The target is NIF3 (NGG1p interacting factor) from Gammaproteobacteria: MSQIMFVETFRIKVYVIEECVEKVLNAVQRVTNLKYGNYDGVSWCSHPGVERCTPREGSDTWGGSIGEPFFIGSIQIEFSIPRDKELLSKVVEMIFESHPWDEPVISIFESVETRKNGVI

The starting binder is a nanobody: QVQLVESGGGLVQVGGSLRLSCVVSGSISGFGVVGWYRQAPGKRREMVADIYSKRKIEYAGSVKGRFTISRDNAKKTSYLQMNNVKPEDTGVYYCRLLLVYEYWGQGTQVTVSS

Here is the predicted structure of the unmutated complex.
Amino acid sequence: MSQIMFVETFRIKVYVIEECVEKVLNAVQRVTNLKYGNYDGVSWCSHPGVERCTPREGSDTWGGSIGEPFFIGSIQIEFSIPRDKELLSKVVEMIFESHPWDEPVISIFESVETRKNGVI
Amino acid sequence: QVQLVESGGGLVQVGGSLRLSCVVSGSISGFGVVGWYRQAPGKRREMVADIYSKRKIEYAGSVKGRFTISRDNAKKTSYLQMNNVKPEDTGVYYCRLLLVYEYWGQGTQVTVSS
């Protein structure tokens, strides 16, 4: 018998150039299946957006000049994992390892999501 | 308008060295991903090297240890240093710049002779 349940998750957002989306998602899947019901590898990816910054002294950026605005295209990846801090740490490590930037932008949200049968 | 112009190609003997340059003209916000790709006759264009960041540089397995990619942001120039070249390195070499858009140069021919 199926029921709609509310389950606690971490919702993760990461930005990456389009050509590296699969590399990042594959690395994450080495530590978690990204499961949603009878599906695995579940994620959402945006259309291209633009990341904007102005490098300052001490930045590790190759992409621009100190004091000048810099712009690069990227994809927002979103996916969920169980509310498990140990798993979260492993997932973040996989993102850092696989991501083309030395310090990628990663946002982590505590969230509540729906599932049938409460499986995560 | 943004243009990428390769130079430095030509004939080089097996085991020799060659340095390719790519000058970016036009208004850009900086360098994003900078790369060199190549295409041999009858084959697909393949990645030779990409600089993603200061610490994240990728090389094709066939060129690791022999080729070095670098860039000079002030001169809007990228370089491919080709050492110990082999006959299979023969092809047209294209520079690549990825920002909001992807830009390609017209290519420069490299021919490795015995």
């Amino acid at each position: 018998m199926s029921q709609i349940m509310f389950v606690e998750t971490f919702r993760i957002k990461v930005y990456v150039i389009e050509e590296c989306v699969e590399k990042v998602l594959n690395a994450v899947q080495r530590v978690t299946n990204l499961k949603y019901g009878n599906y695995d590898g579940v994620s959402w990816c945006s259309h291209p957006g633009v990341e904007r910054c102005t490098p300052r002294e001490g930045s590790d950026t190759w992409g621009g000049s100190i004091g000048e605005p810099f712009f690069i295209g990227s994809i927002q990846i979103e996916f969920s994992i169980p509310r498990d801090k140990e798993l979260l740490s492993k997932v973040v490590e996989m993102i850092f390892e696989s991501h083309p930037w030395d310090e990628p932008v990663i946002s982590i949200f505590e969230s509540v999501e729906t599932r049938k049968n409460g499986v995560i | 308008q943004v243009q990428l112009v390769e130079s430095g190609g030509g004939l080089v003997q097996v085991g020799g060295s060659l340095r390719l340059s790519c000058v970016v003209s036009g208004s850009i916000s900086g360098f994003g991903v900078v790369g060199w790709y190549r295409q041999a006759p009858g084959k697909r264009r393949e990645m030779v090297a990409d600089i993603y960041s200061k610490r994240k540089i990728e090389y094709a397995g066939s060129v690791k240890g022999r080729f070095t990619i670098s860039r000079d942001n002030a001169k809007k120039t990228s370089y491919l240093q080709m050492n110990n070249v082999k006959p299979e390195d023969t092809g047209v070499y294209y520079c690549r710049l990825l920002l909001v858009y992807e830009y390609w140069g017209q290519g420069t021919q490299v021919t490795v002779s015995s």

Residues are numbered sequentially along each chain, without an antibody numbering scheme. The target site combines a loop around Trp62, a strand from Phe70 to Gly73, a loop carrying Pro100, Trp101 and Asp102, and a patch around Ile17, Glu19 and Cys20.

At the start, the binder's CDR1 reaches the strand, target Gly63 and target Trp101. CDR2 lies mainly against the Pro100 loop and the Ile17 patch, CDR3 meets that patch and the strand, and framework residues contact target Trp62.

All structures and outcomes here are computed rather than measured, with each effect judged by comparing predicted interfaces. Each candidate is made from the best design so far, called the baseline, and compared with it.

## Candidate 1

S29N/G32P/S53D is predicted to improve binding and becomes the baseline. In CDR1, Asn29 trades serine's contacts with target Phe70 and Phe71 for a hydrogen bond to Glu68, while Pro32 settles against target Trp62. In CDR2, Ser53 bonded to target Pro100 and Asp102; Asp53 lies against Trp101 and Asp102 and bonds to the latter's backbone.

Binder Val24 and Gly30 also gain contacts with target Trp62, although binder Arg71 loses its hydrogen bond there. This comparison alone cannot credit any one mutation.

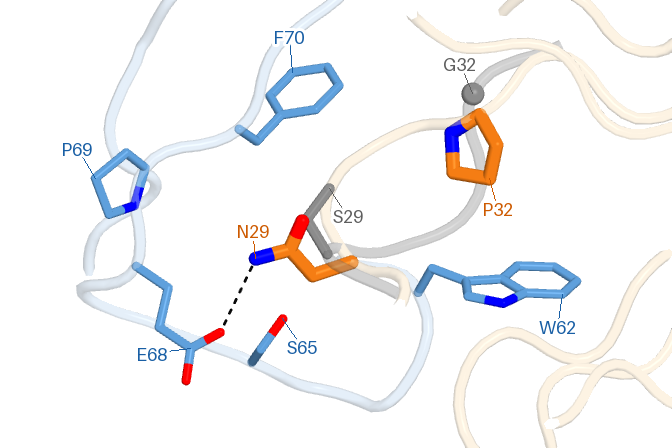
S29N/G32P near target Trp62, Glu68 and Phe70, with the old binder laid onto the new pose, old side chains gray, new ones orange and target residues blue. These views use one predicted model apiece and draw its polar contacts as dashes; the text goes by what most predictions agree on, which may be fewer bonds.

## Candidate 2

G30S brings a large predicted loss. In the baseline, Gly30 of CDR1 forms a backbone hydrogen bond with target Trp62, but with serine the binder cannot be placed reliably. Glycine lacks a side chain and allows unusual backbone angles, and either property may matter for this close approach.

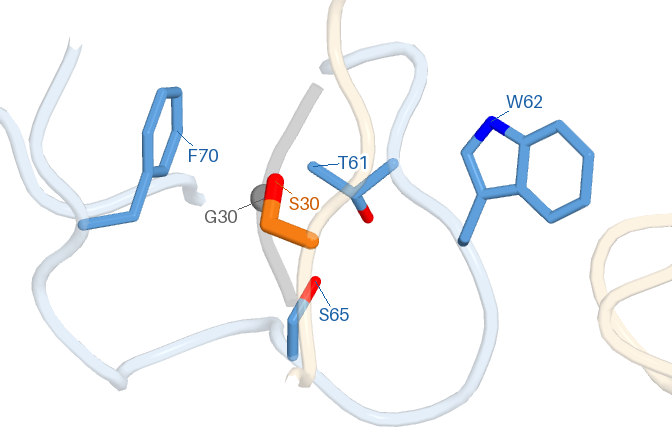
G30S beside target Thr61, Trp62, Ser65 and Phe70.

## Candidate 3

The reversion D53S comes out behind in the prediction. Serine still hydrogen-bonds to target Asp102, but aspartate's packing against Trp101 and Asp102 disappears, and binder Lys56 stops packing against the same pair. Asp53 therefore contributes in its own right, perhaps by seating CDR2 against this loop, and it stays.

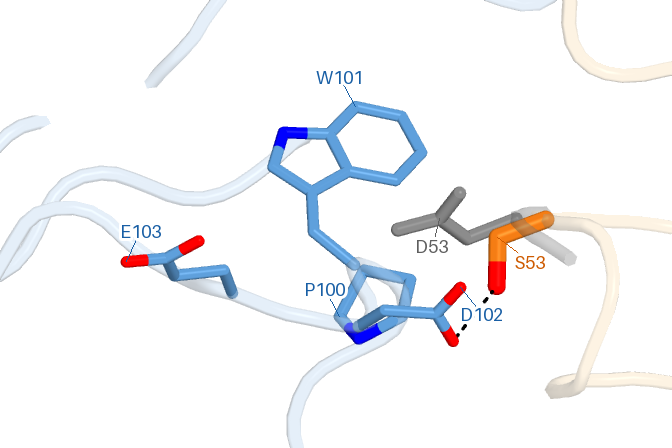
D53S with target Pro100, Trp101, Asp102 and Glu103.

## Candidate 4

L97F/L99W is predicted to impair binding severely. In the baseline's CDR3, Leu97 touches target Trp62, while Leu99 rests on target Phe70 and pairs its backbone with Gly73. The candidate yields no trustworthy pose. The larger aromatic side chains may be hard to accommodate, but their effects cannot be separated here.

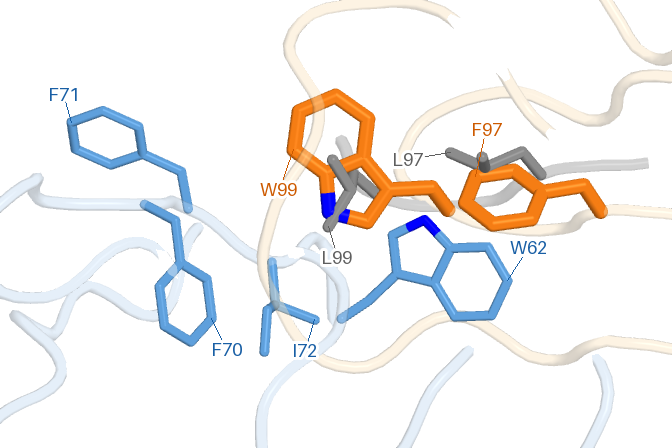
L97F/L99W near target Trp62, Phe70, Phe71 and Ile72.

## Candidate 5

With F31T, the design falls far behind in the prediction. The ring of Phe31 in CDR1 sits among target Pro55, Asp60, Thr61 and Phe70, spanning the Trp62 loop and the strand. Small, polar threonine probably cannot fill that space, and no dependable binding arrangement emerges.

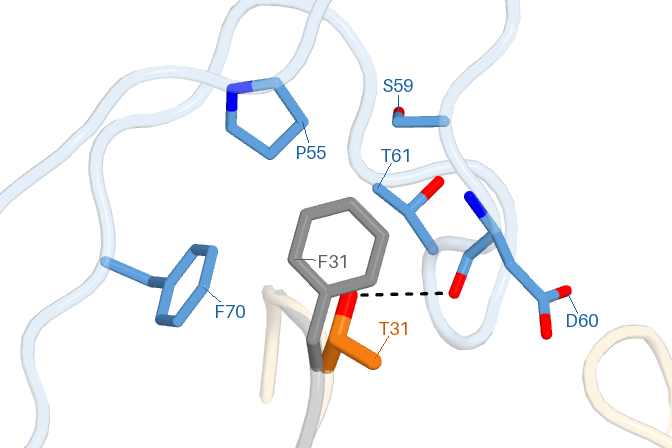
F31T among target Pro55, Ser59, Asp60, Thr61 and Phe70.

## Candidate 6

L97F alone gives a predicted loss. Phenylalanine contacts target Trp62 as leucine does, but binder Leu99 loses its backbone bond to target Gly73, suggesting that the added bulk displaces CDR3. The loss is smaller than in candidate 4, so L99W appears to have added harm there.

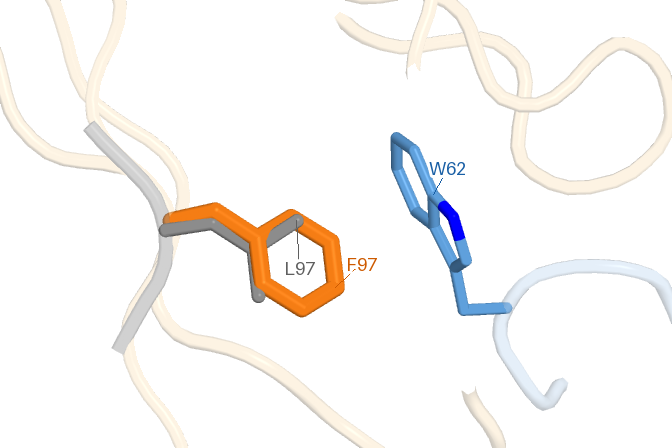
L97F next to target Trp62.

## Candidate 7

For L98G/L99F, the predicted loss is large. Binder Leu98 only grazes target Ile17, Glu19 and Ile72, whereas Leu99 holds the target strand at Phe70 and Gly73. The candidate's placement is uncertain. Glycine might loosen CDR3 and phenylalanine might fit the strand poorly, but neither is tested alone.

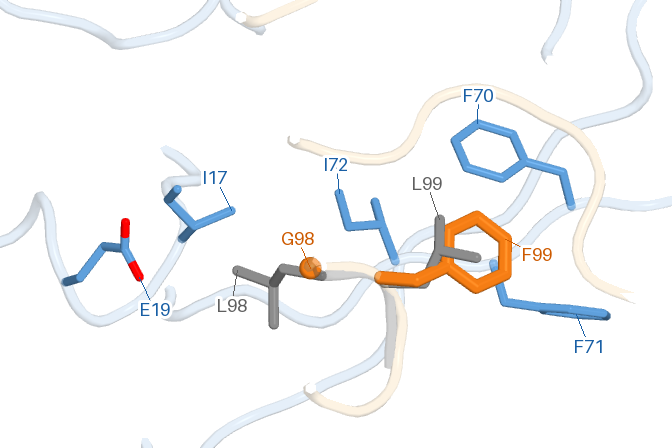
L98G/L99F laid onto the earlier design's pose, near target Ile17, Glu19, Phe70 and Ile72.

## Candidate 8

I28V/R55N comes out ahead in the prediction, and both mutations are carried forward. Val28 in CDR1 keeps isoleucine's contact with target Trp62 using a smaller side chain. At position 55 in CDR2, a positive charge is removed, but neither residue contacts the target consistently. The contacts do not explain the gain or show which mutation supplies it.

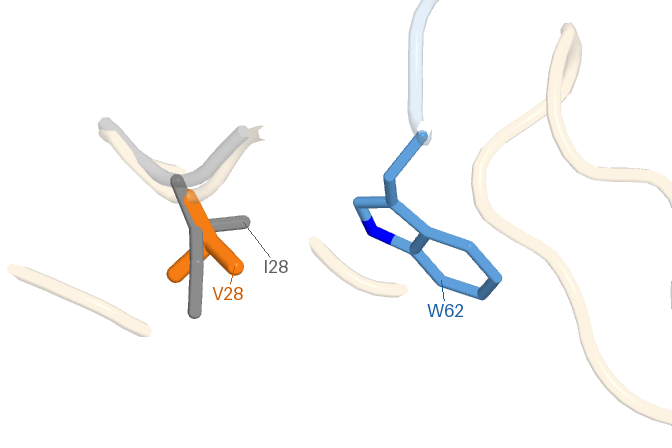
I28V beside target Trp62.

## Candidate 9

L98Q is predicted to impair binding greatly. Although binder Leu98 has little contact with target Ile17, Glu19 and Ile72, glutamine leaves the complex without a reliable pose. Direct contacts hardly account for this. Leucine may instead support the shape of CDR3, which would also fit candidate 7.

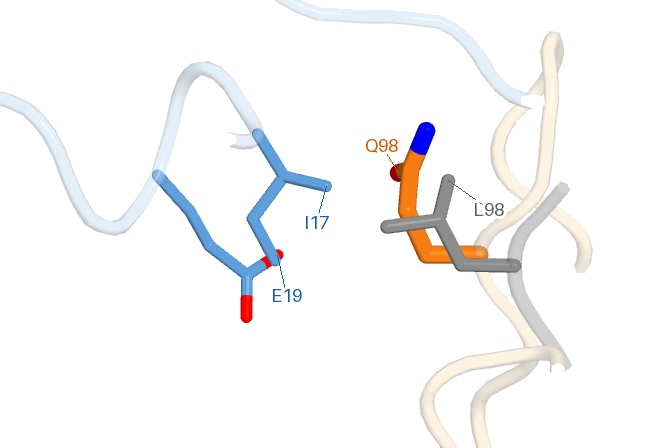
L98Q near target Ile17 and Glu19.

## Candidate 10

L99M yields a predicted gain and enters the baseline. Methionine preserves both the packing against target Phe70 and the backbone bond to Gly73. Elsewhere, binder Asn29 loses its bond to target Glu68, and binder Leu97 eases away from target Trp62.

No new contact explains the gain. A flexible, unbranched chain may simply suit the strand better than leucine or the aromatic rings tried earlier.

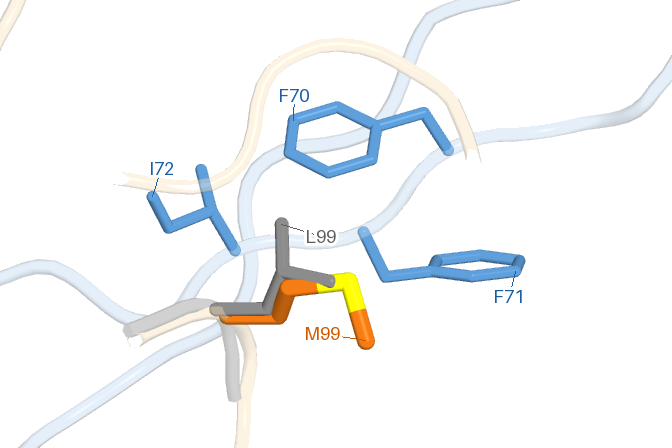
L99M alongside target Phe70, Phe71 and Ile72.

## Candidate 11

The prediction puts G30L far behind the baseline. The backbone of binder Gly30 now hydrogen-bonds to both Trp62 and Ser65 of the target. With leucine, no convincing complex forms in the model, plausibly because a side chain obstructs the meeting of the two loops.

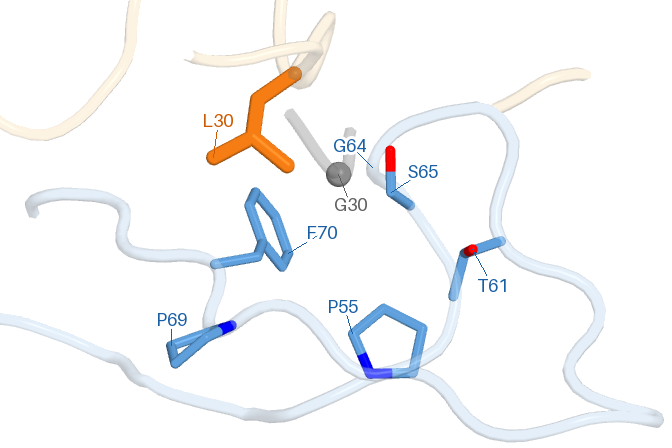
G30L among target Pro55, Thr61, Ser65, Pro69 and Phe70.

## Candidate 12

P32S/V100A produces a large predicted loss. Binder Ser32 gives up proline's contact with target Trp62 and only brushes Phe70. In CDR3, Ala100 keeps contact with target Phe71 and adds a backbone bond to it, but no longer reaches Ile72.

Binder Phe31 also leaves target Pro55, Ser59 and Thr61. Proline's rigid ring may help position its neighbor, though either mutation could drive the loss.

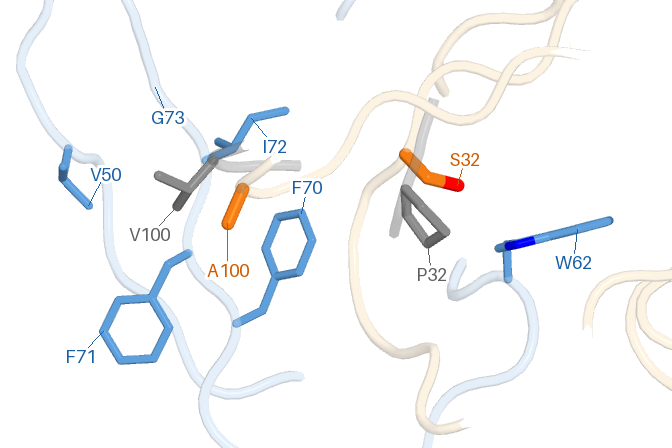
P32S/V100A with target Val50, Trp62 and Phe70 to Gly73.

## Candidate 13

G30A is predicted to impair binding sharply. Alanine retains the backbone bond to target Trp62 and touches Thr61, but the bond to Ser65 is gone. Binder Phe31 loses target Ser59, and framework Asn73 loses its bond to the backbone of target Asp60. New hydrogen bonds from binder Asn29 and Tyr52 do not compensate. Even a methyl group seems enough to disturb the fit.

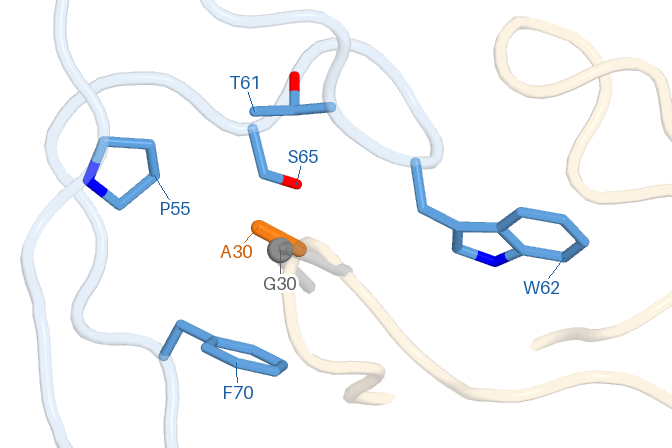
G30A near target Pro55, Thr61, Trp62 and Ser65.

## Candidate 14

N29Y/G30Q/Y52W trails far behind in the prediction. In the baseline, Asn29 bonds to the backbone of target Pro69, Gly30 holds the Trp62 loop, and Tyr52 of CDR2 covers target Ile17, Cys20 and Pro100. Enlarging all three leaves the pose unresolved. Losing glycine could be sufficient, so little follows about the other two mutations.

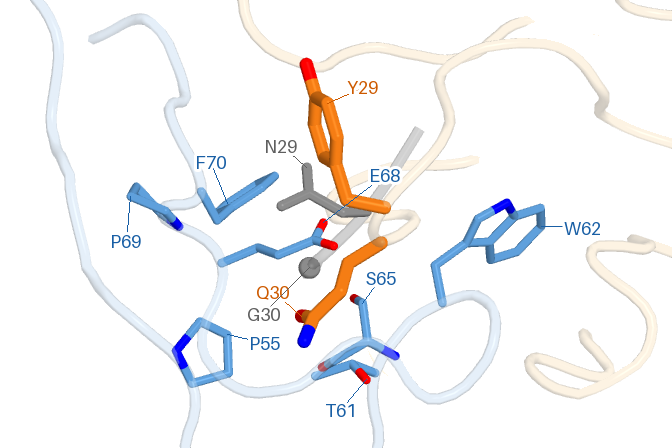
N29Y/G30Q laid onto the earlier design's pose, near target Trp62, Ser65, Glu68 and Pro69.

## Candidate 15

G30L/Y52W/V100P also gives a large predicted loss. It alters the residues facing the target's Trp62 loop, Ile17 patch and strand, and no reliable pose results. Proline could distort CDR3 where binder Val100 meets target Phe71 and Ile72, but G30L already causes a large loss alone.

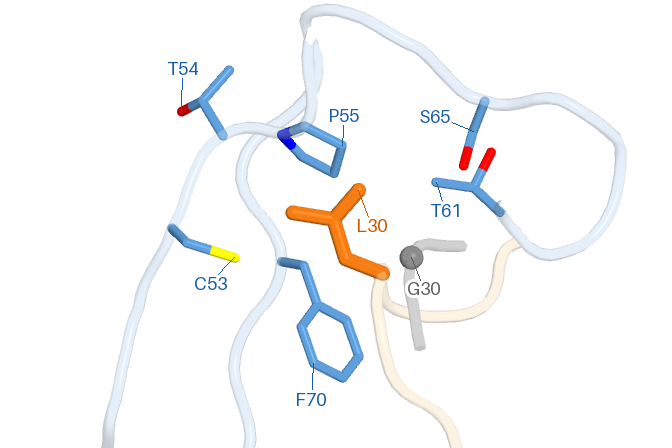
G30L laid onto the earlier design's pose, among target Cys53, Pro55, Thr61, Ser65 and Phe70.

## Candidate 16

With G30I, predicted binding is much poorer. Glycine's bonds to target Trp62 and Ser65 give way to an uncertain placement of the binder. Serine, leucine, alanine and isoleucine have now each lost heavily as single mutations, pointing to a constraint of space or backbone shape more than polarity.

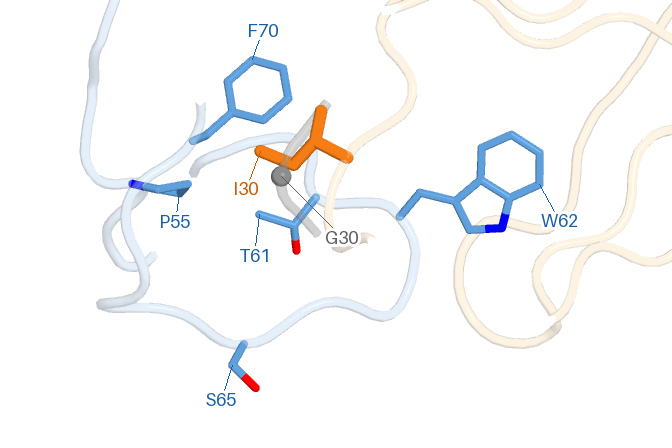
G30I beside target Thr61, Trp62, Ser65 and Phe70.

## Candidate 17

F31E/V34I/Y52P comes out far behind in the prediction. The baseline's Phe31 nestles among target Pro55, Ser59, Thr61 and Phe70, its Val34 touches target Trp62, and its Tyr52 covers the Ile17 patch. The candidate has no credible pose. Burying glutamate's charge and replacing tyrosine with proline are both plausible costs, while the effect of V34I is unknown.

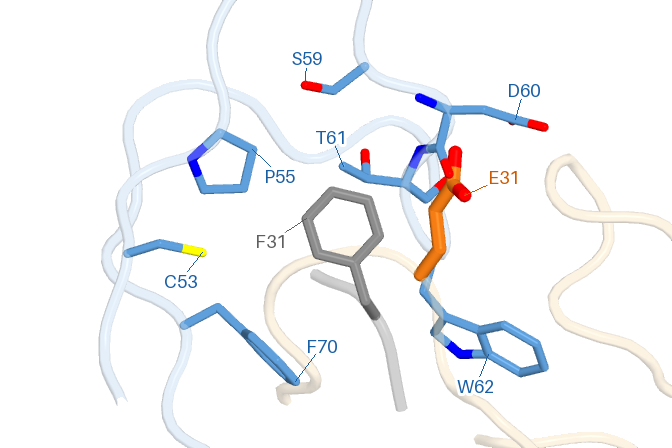
F31E laid onto the earlier design's pose, among target Pro55, Ser59, Asp60, Thr61 and Phe70.

## Candidate 18

Y52A/V100M is predicted to impair binding heavily. Binder Ala52 still touches target Pro100 but falls short of Ile17 and Cys20. Binder Met100 meets target Pro48 and Gly73 instead of Phe71 and Ile72.

CDR1 shifts too: Val28 leaves target Trp62, and Phe31 exchanges target Pro55 for Ile72 and Trp101. Together, the mutations appear to reseat the binder less favorably.

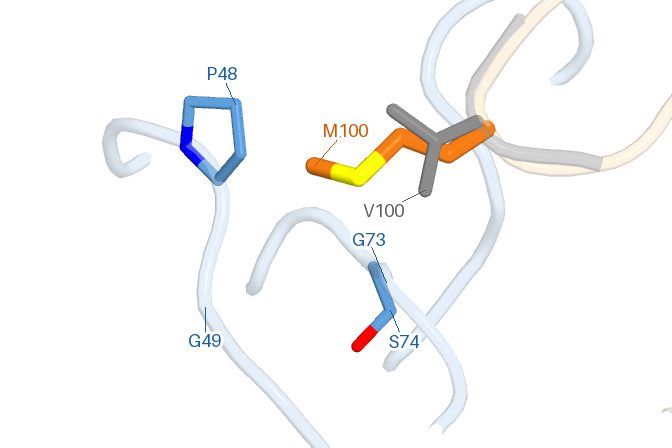
V100M near target Pro48, Gly49, Gly73 and Ser74, with the old binder laid onto the new pose.

## Candidate 19

L97I brings a predicted gain and is kept. Both leucine and isoleucine only skim target Trp62, but binder Val100 now also contacts target Val50. The benefit may be indirect, with a side chain of the same size, branched nearer the backbone, adjusting how CDR3 sits.

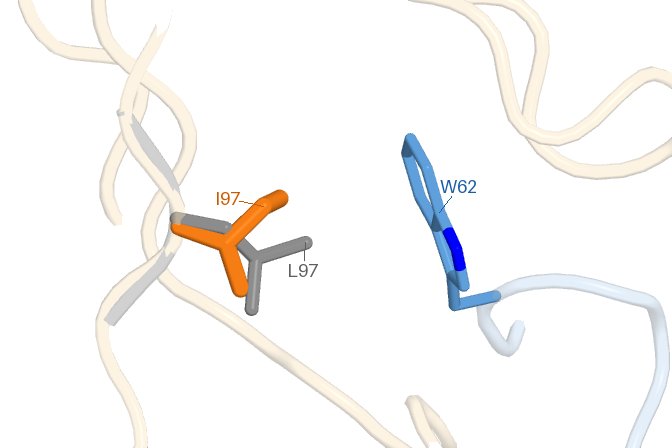
L97I near target Trp62.

## What the target wants

The best design is candidate 19, which carries I28V/S29N/G32P/S53D/R55N/L97I/L99M: QVQLVESGGGLVQVGGSLRLSCVVSGSVNGFPVVGWYRQAPGKRREMVADIYDKNKIEYAGSVKGRFTISRDNAKKTSYLQMNNVKPEDTGVYYCRILMVYEYWGQGTQVTVSS

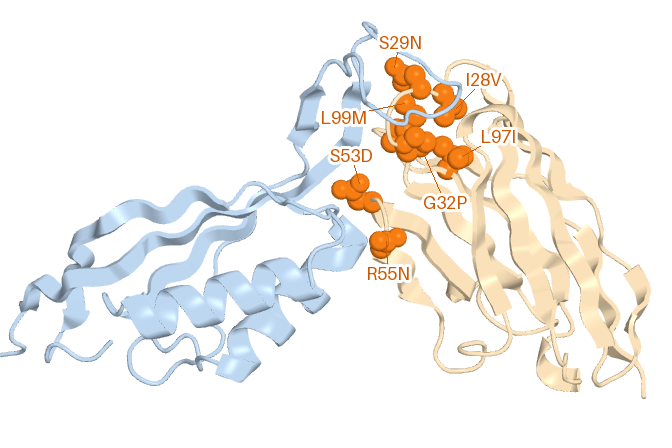
The final complex, with the target pale blue, the binder pale orange and side chains that differ from the start as orange spheres.

This design shows a large predicted gain over the start, and its interface is modelled with confidence.

The predictions favor surrounding target Trp62 with compact nonpolar side chains, here binder Val24, Val28, Pro32 and Val34, backed by framework Arg71, Asn73 and Lys76. The clearest preferences in CDR1 are glycine at 30, whose backbone bonds to the target loop, and phenylalanine at 31, whose ring fits between that loop and the strand.

In CDR2, they favor aspartate over serine at 53, holding the target's Pro100 to Asp102 segment together with binder Lys54 and Lys56. Tyr52 supplies an aromatic cover for target Ile17, Cys20 and Pro100, although it is never mutated alone.

In CDR3, they favor hydrophobic, nonaromatic side chains: Ile97 and Leu98, probably as support, and Met99 and Val100 along the target strand, with the backbone bond to target Gly73 intact.

The predictions argue against adding a side chain at binder position 30, putting polar residues at 31 or 98, and placing an aromatic ring at 97 or, on evidence from combined mutations, at 99.